Designing a minibinder against a Chryseobacterium M23 family metallopeptidase

Our target is this peptidase, or possibly one domain of it: MKVKYLFITVLSFNCLLFSQLPCPLISGTIPTPKRNCFNVSDETLYTIKSENHKVVCISEGMVSSILSHSDNTKTLIIRNNDDLYVYSNLDVILFKSKDKIEKNQLIGYATQDKDEEKYILQFQFWKKAESSKVDLNCSKSY

We start from this 88-residue minibinder: MKKIKIIKEEDEEFKPVIEKIKKFIASKGVEPKSQEELEKYFSPSEIRQIENLAAAYLATEIDEPVNVKFNIENGKISFTYEEEEEEQ

A model of the two together, with the target as the first chain:
Amino acid sequence: MKVKYLFITVLSFNCLLFSQLPCPLISGTIPTPKRNCFNVSDETLYTIKSENHKVVCISEGMVSSILSHSDNTKTLIIRNNDDLYVYSNLDVILFKSKDKIEKNQLIGYATQDKDEEKYILQFQFWKKAESSKVDLNCSKSY
Amino acid sequence: MKKIKIIKEEDEEFKPVIEKIKKFIASKGVEPKSQEELEKYFSPSEIRQIENLAAAYLATEIDEPVNVKFNIENGKISFTYEEEEEEQ
């Protein structure tokens, strides 16, 4: 009896040691990437899909940059100390440069993909001038 | 009023981001010589990734980069960005 409880407790504790950031797209799902032998994907760039278009800030911080791209999408970069949170493929941004942002605050709306009829957010985290892998608390799909 | 700043490939201060962008472009097996050639081989989404890479790097060096644009001319990379002046 005691050995079984200890074994179960140790396994559960190890599984809970991983840290996650909130999903920045409401009800967002990260699809399993499709790969072929000639493609190299950027493992630090996350594509998140949802039926909901609402994008929330997953950190506190300040608006560092707003970009408008030739494909009519926008990018919002939020700084928190040495960390950068890059929200891309946006249709609408609700803030402007130097605005202070709180965690979980609505910051914009993602662009809708016509073919899939879902909203798509692209997200990237940067630490000290380098993009980095993160564990986002988004759903997974196959 | 907004001022446009230019960062050229020869600027040693921005060499790390220039090298990362060159590596990304080289991953396609091409060496575009102009913006027109770049747009021929790269999707708008991929060009957006280049611009976001530049903007994120600039954000670690300069507090307020706004609206970064990427360009290739005569095989040389450059960036422009907008910087807001203080209002009187």

The site is made mostly of strands. The binder's third helix lies across them, with R48, E51 and N52 facing a polar patch around target H69, D71 and T75. Farther along, the helix meets the more hydrophobic target L67, L84 and W126, and the loop after it follows the target strand around S65 and I66. Nothing here is measured in a lab: both the structures and the verdicts are computed. Each candidate is built on the best design so far, which we call the template.

We begin with V66S, in the loop after helix 3, where valine only grazes target I66 and S97. Predicted affinity is essentially unchanged, and we keep the template. Serine is just as marginal at the interface, which suggests that little rests on this side chain.

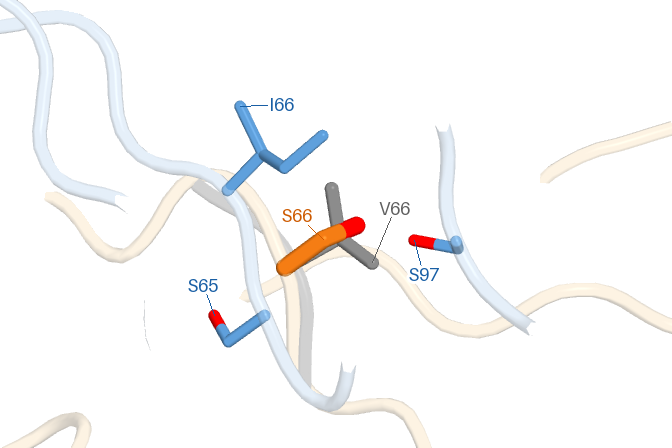
V66S near target S65, I66 and S97, with the old side chain gray, the new one orange and target residues blue. Only one of the repeated predictions is pictured each time, with dashes for its possible hydrogen bonds; the description keeps to bonds found in a majority of the models.

The next candidate combines P44H, Q49L, V66S and N67V. In helix 3, P44 rests on target D71 and Q49 on target L45, while loop residue N67 hydrogen-bonds to the backbone of target I66 and S68. The result is a large predicted loss. H44 and L49 keep the same partners, but V67 makes neither bond. Weaker pairing with the target strand is a plausible cause, though N67V is not tested alone.

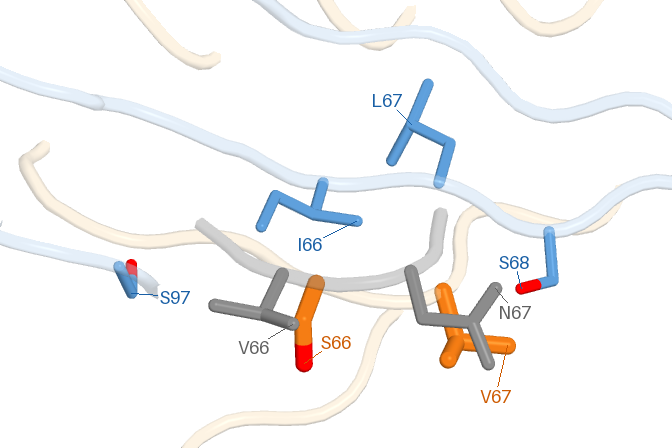
N67V and V66S beside target I66, L67, S68 and S97.

Now take N52L, T60M, N67T and V68F. In the helix, N52 hydrogen-bonds to target H69, T75 and S88, and T60 touches target A129. In the loop, N67 holds the target backbone and V68 meets target L67. This candidate ranks far lower. Leucine lies against target T75 and V86, M60 finds new partners and F68 keeps the old one, but the hydrogen bonds of both asparagines disappear. Added hydrophobic contact apparently cannot replace them, although we cannot single out one substitution.

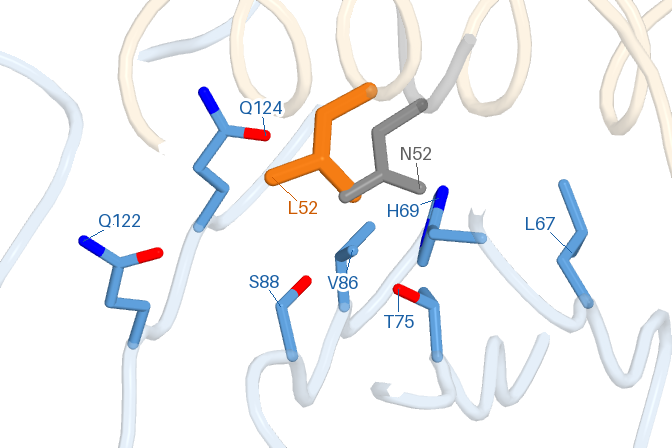
N52L among target H69, T75, V86 and S88.

A55V enlarges a helix 3 alanine that sits against target L67. It is predicted to destabilize the complex severely. Valine also reaches target I77, but binder N67 loses its bond to target S68. A branched side chain probably takes too much room here and disturbs the neighboring loop.

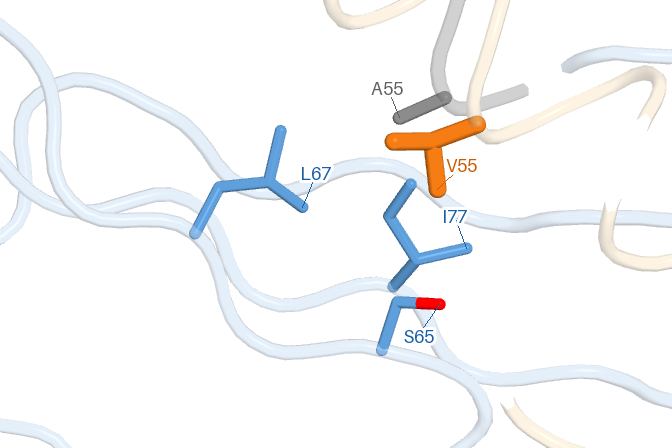
A55V with target S65, L67 and I77.

We move to K20V, N52L, N67F and K69T. K20, in helix 1, skims target A129 and E130, the asparagines make the bonds we have seen, and K69, in strand 2, bonds to the backbone of target S68. Predicted affinity is much lower. The binder cannot be placed reliably, so there are no new contacts to read. Replacing several hydrogen-bonding residues at once may be the cause.

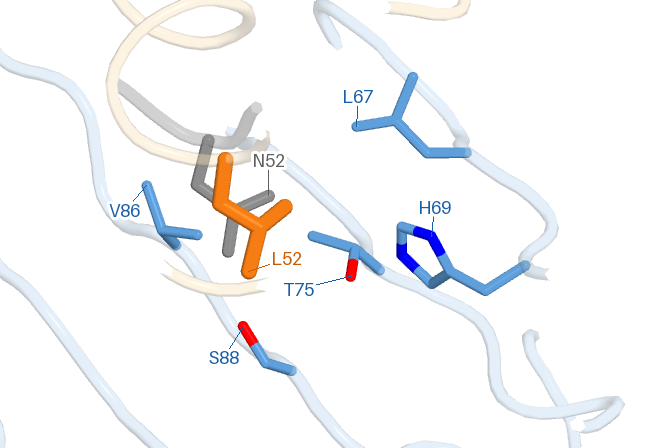
N52L shown with target H69, T75, V86 and S88.

Next come S45E and T60S in helix 3, with D63K and E64T in the loop. S45 lightly touches target D71 and Q122, T60 rests on target A129, D63 brushes target S64, and E64 forms a salt bridge with target K98. We get a predicted gain, and this becomes the template. E45 hydrogen-bonds to target Q122, S60 keeps its partner, and K63 makes a backbone hydrogen bond with target S64. T64 gives up the salt bridge and nestles against target S64 and K98. A better-seated loop may help outweigh the loss of binder N52's bond to target S88, but this comparison cannot divide the credit.

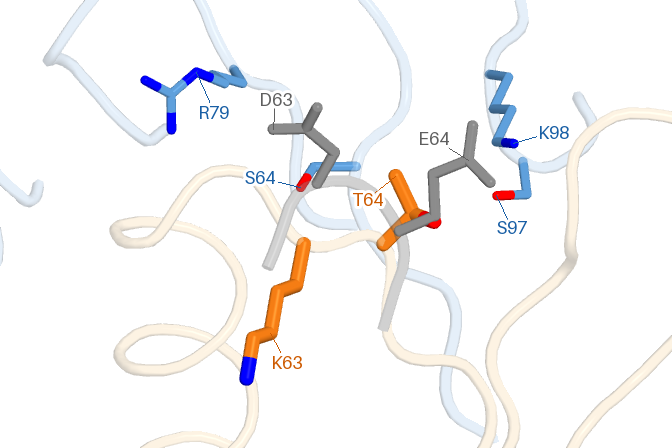
E64T and D63K near target S64, R79, S97 and K98.

A56V changes the helix 3 alanine that lies on target W126. The candidate ranks higher, so we carry V56 forward. Valine spans target L84 and W126, and binder N52 regains its bond to target S88. The extra methyl groups likely fill hydrophobic space that position 55, right next door, does not have to spare.

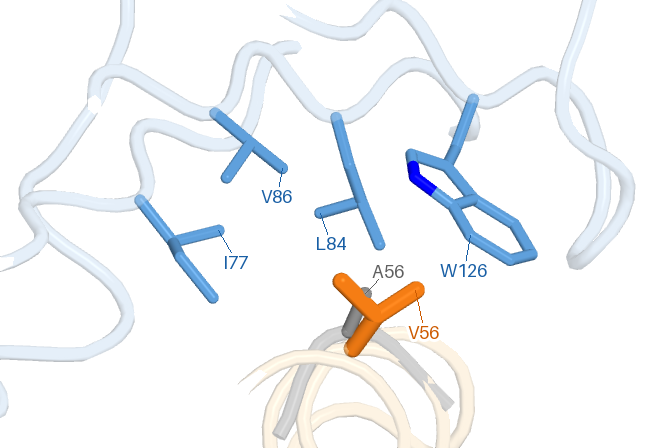
A56V among target I77, L84, V86 and W126.

With A55Q, a long polar side chain replaces the alanine on target L67. The predicted loss is large. Glutamine hydrogen-bonds to target S65 and reaches target I77, yet binder K63 and P65 lose contacts with the target strand. As with valine, crowding seems likely: a side chain can add contacts of its own while costing its neighbors theirs.

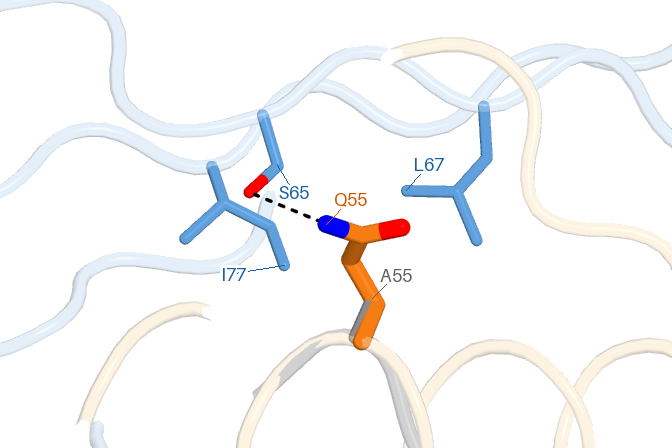
A55Q with target S65, L67 and I77.

K63G removes the side chain from a loop residue that has a backbone hydrogen bond with target S64. Predicted affinity is lower. That bond survives, but binder P65 no longer rests on target S65. Glycine may leave the loop too flexible to sit closely.

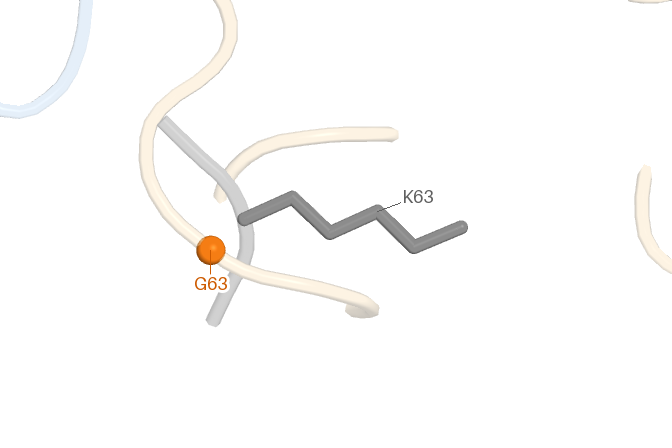
K63G, with no target residue close enough to be drawn.

E86V lies near the binder's C terminus, where glutamate has no lasting contact with the target. The ranking holds about level, and the template stays. Valine finds no partner either, consistent with a position outside the interface.

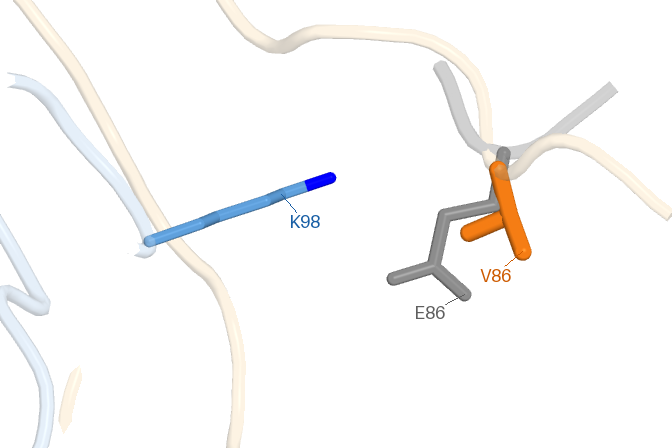
E86V with target K98.

Consider I6T, A55G, V66S and E86D together. I6, in strand 1, and E86 have no regular target partner, V66 is peripheral, and A55 sits on target L67. This set is predicted to destabilize the complex. Glycine loses that packing, and binder P65 and N67 lose bonds to target S65 and S68. Alanine may be just the size for position 55, though the other substitutions could contribute, for instance through the binder's own fold.

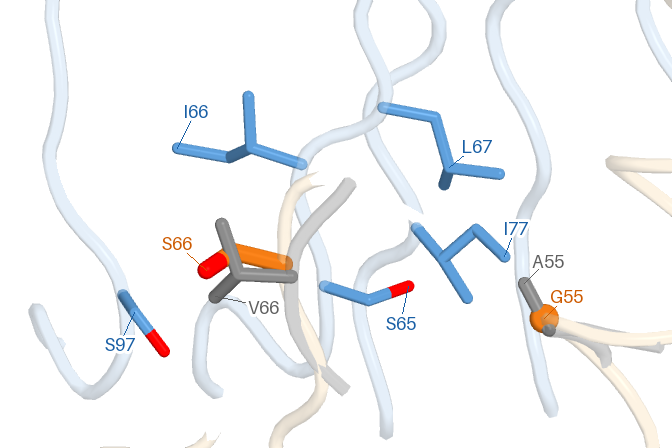
A55G and V66S near target S65, I66, L67 and I77.

T64E restores the starting glutamate where threonine lies against target S64 and K98. The candidate ranks lower. The salt bridge with target K98 returns, while the packing on target S64 goes. This isolates threonine as the better of the two, perhaps because a compact fit is worth more than a charge pair that must compete with water.

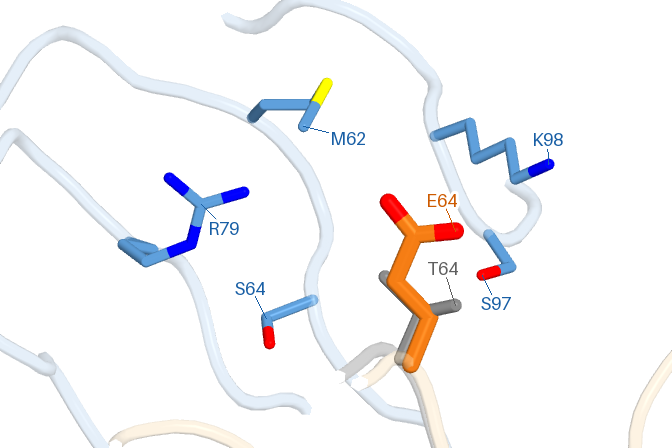
T64E among target M62, S64, R79 and K98.

Now we have K20I, P44Y, E45Y and E84W. K20 grazes target F38, P44 rests on target D71, E45 bonds to target Q122, and E84, in strand 3, skims target K98. There is no clear predicted change, so none is kept. Y44 lies against target S70 and D71, and W84 makes a backbone hydrogen bond with target K98, but Y45 loses the bond to target Q122. The effects may cancel, or each may be small.

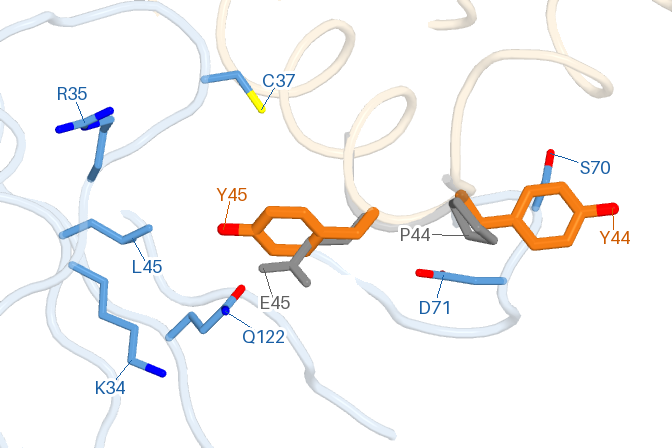
E45Y and P44Y near target L45, S70, D71 and Q122.

Another combination is P44R, E45Y, R48H and K69T. Alongside the P44 and E45 contacts just described, R48 lies on target H69, forms a salt bridge with target D71, and hydrogen-bonds to target T73, N89 and Q122. K69 bonds to target S68. Predicted affinity falls steeply. Histidine keeps target H69, D71 and T73 but loses the salt bridge and the other partners, and T69 loses touch with the target. R44 picks up target D71 and N89 without rescuing the design. Arginine's reach and charge at position 48 probably matter, though that substitution is not isolated.

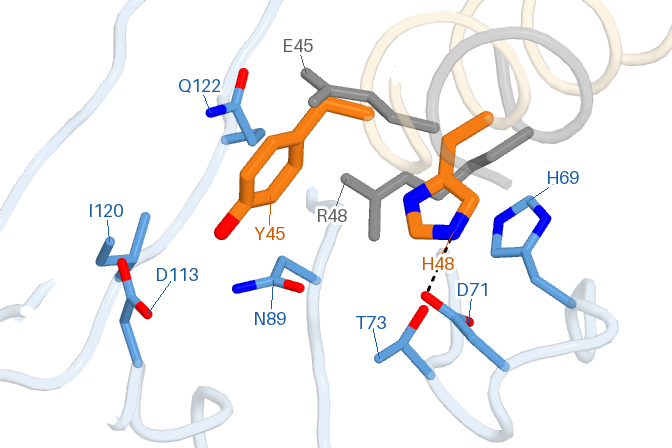
R48H and E45Y among target H69, D71, T73, N89 and Q122.

E84Y changes the strand 3 glutamate that skims target K98. It ranks about the same and is not retained. Tyrosine makes the same faint contact, so its ring seems to find little to pack against.

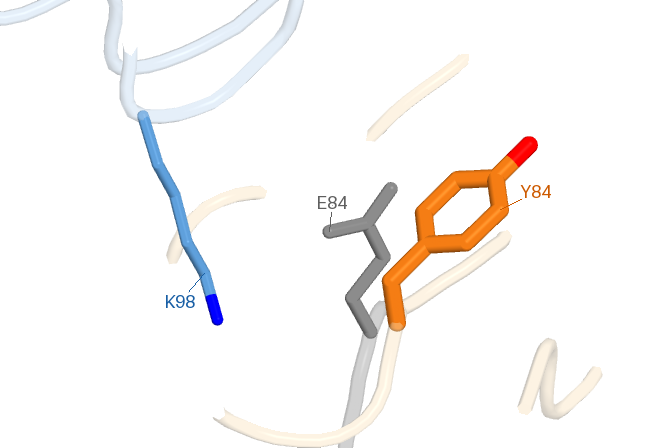
E84Y beside target K98.

We turn to K20R, Q49K, K69E and E84Q. In the template, Q49 rests on target C37 and K69 bonds to target S68, while K20 and E84 only brush target F38 and K98, respectively. The outcome is a predicted loss. R20 reaches target W126, but K49 leaves target C37, and neither E69 nor binder N67 bonds to target S68. Those missing contacts could explain it, with the blame not separable.

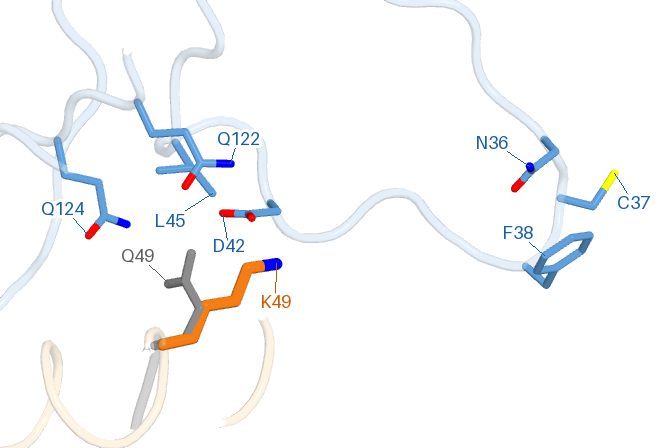
Q49K near target N36, C37, F38 and L45.

E46Y replaces a helix 3 glutamate that lightly touches target C37. This candidate ranks lower. Tyrosine has no consistent partner on the target, and so small a change in contacts does not really explain the result.

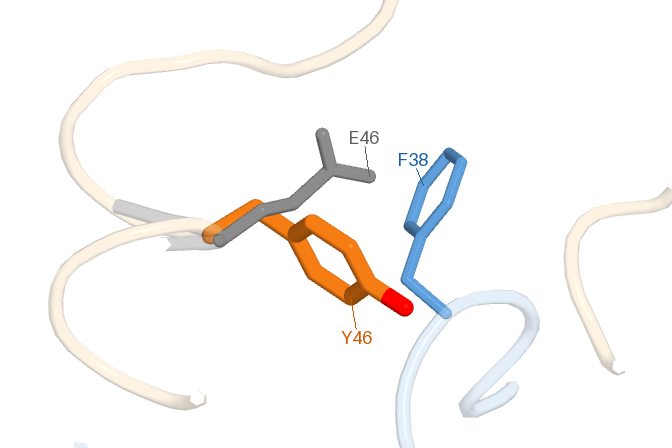
E46Y with target F38.

I62F changes a loop isoleucine that just reaches target R79. It is predicted to stabilize the complex, and we adopt it. Phenylalanine now lies against that arginine, plausibly because a flat aromatic ring suits its long side chain and planar, positively charged tip.

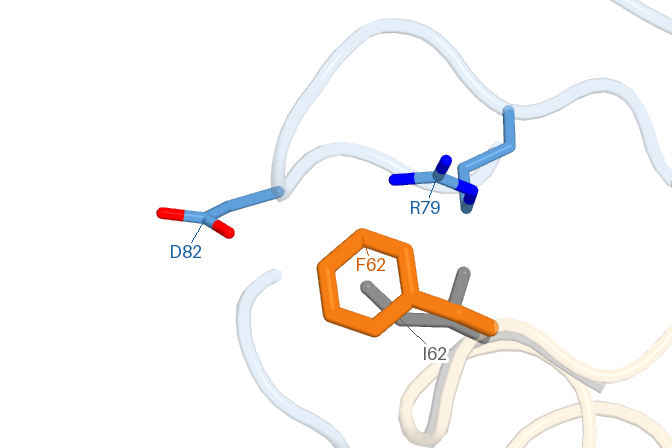
I62F beside target R79 and D82.

That gives us the best design, which carries S45E, A56V, T60S, I62F, D63K and E64T. It ranks far higher than the start, and its interface is predicted with confidence. Here is its sequence: MKKIKIIKEEDEEFKPVIEKIKKFIASKGVEPKSQEELEKYFSPEEIRQIENLAAVYLASEFKTPVNVKFNIENGKISFTYEEEEEEQ

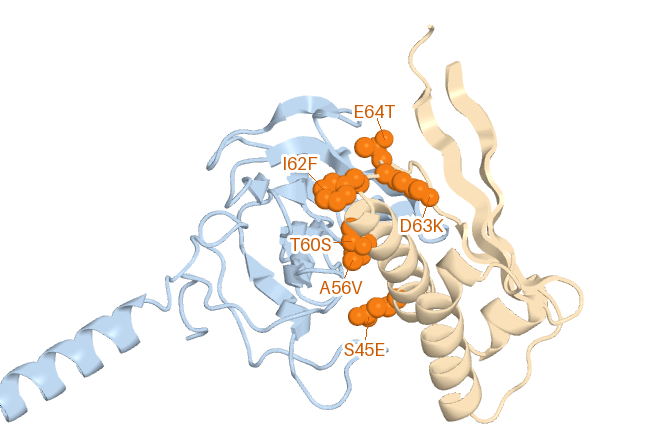
The whole final complex, with the target pale blue, the binder pale orange and the side chains that differ from the start as orange spheres.

So what does this target want? The predictions favor a helix that is polar at one end and hydrophobic toward the other. Binder E45, R48, E51 and N52 supply charge and hydrogen bonds around target H69, D71, T75 and Q122. Binder F24, I50 and L53 cover target F38, while L53, V56 and A59 cover the patch formed by target L84 and W126. Size matters there, with valine favored over alanine at position 56 and alanine favored at 55.

In the binder's loop, the predictions favor an aromatic ring at 62 against target R79, threonine over glutamate at 64, and intact hydrogen bonds from P65, N67 and the adjoining K69 to the target strand. They argue against larger residues at 55, glycine at 63 and tyrosine at 46. They also discourage replacing R48, N52, N67 or K69, though that evidence comes only from combined substitutions. Binder positions 66, 84 and 86 appear tolerant, with little predicted benefit from the substitutions tried.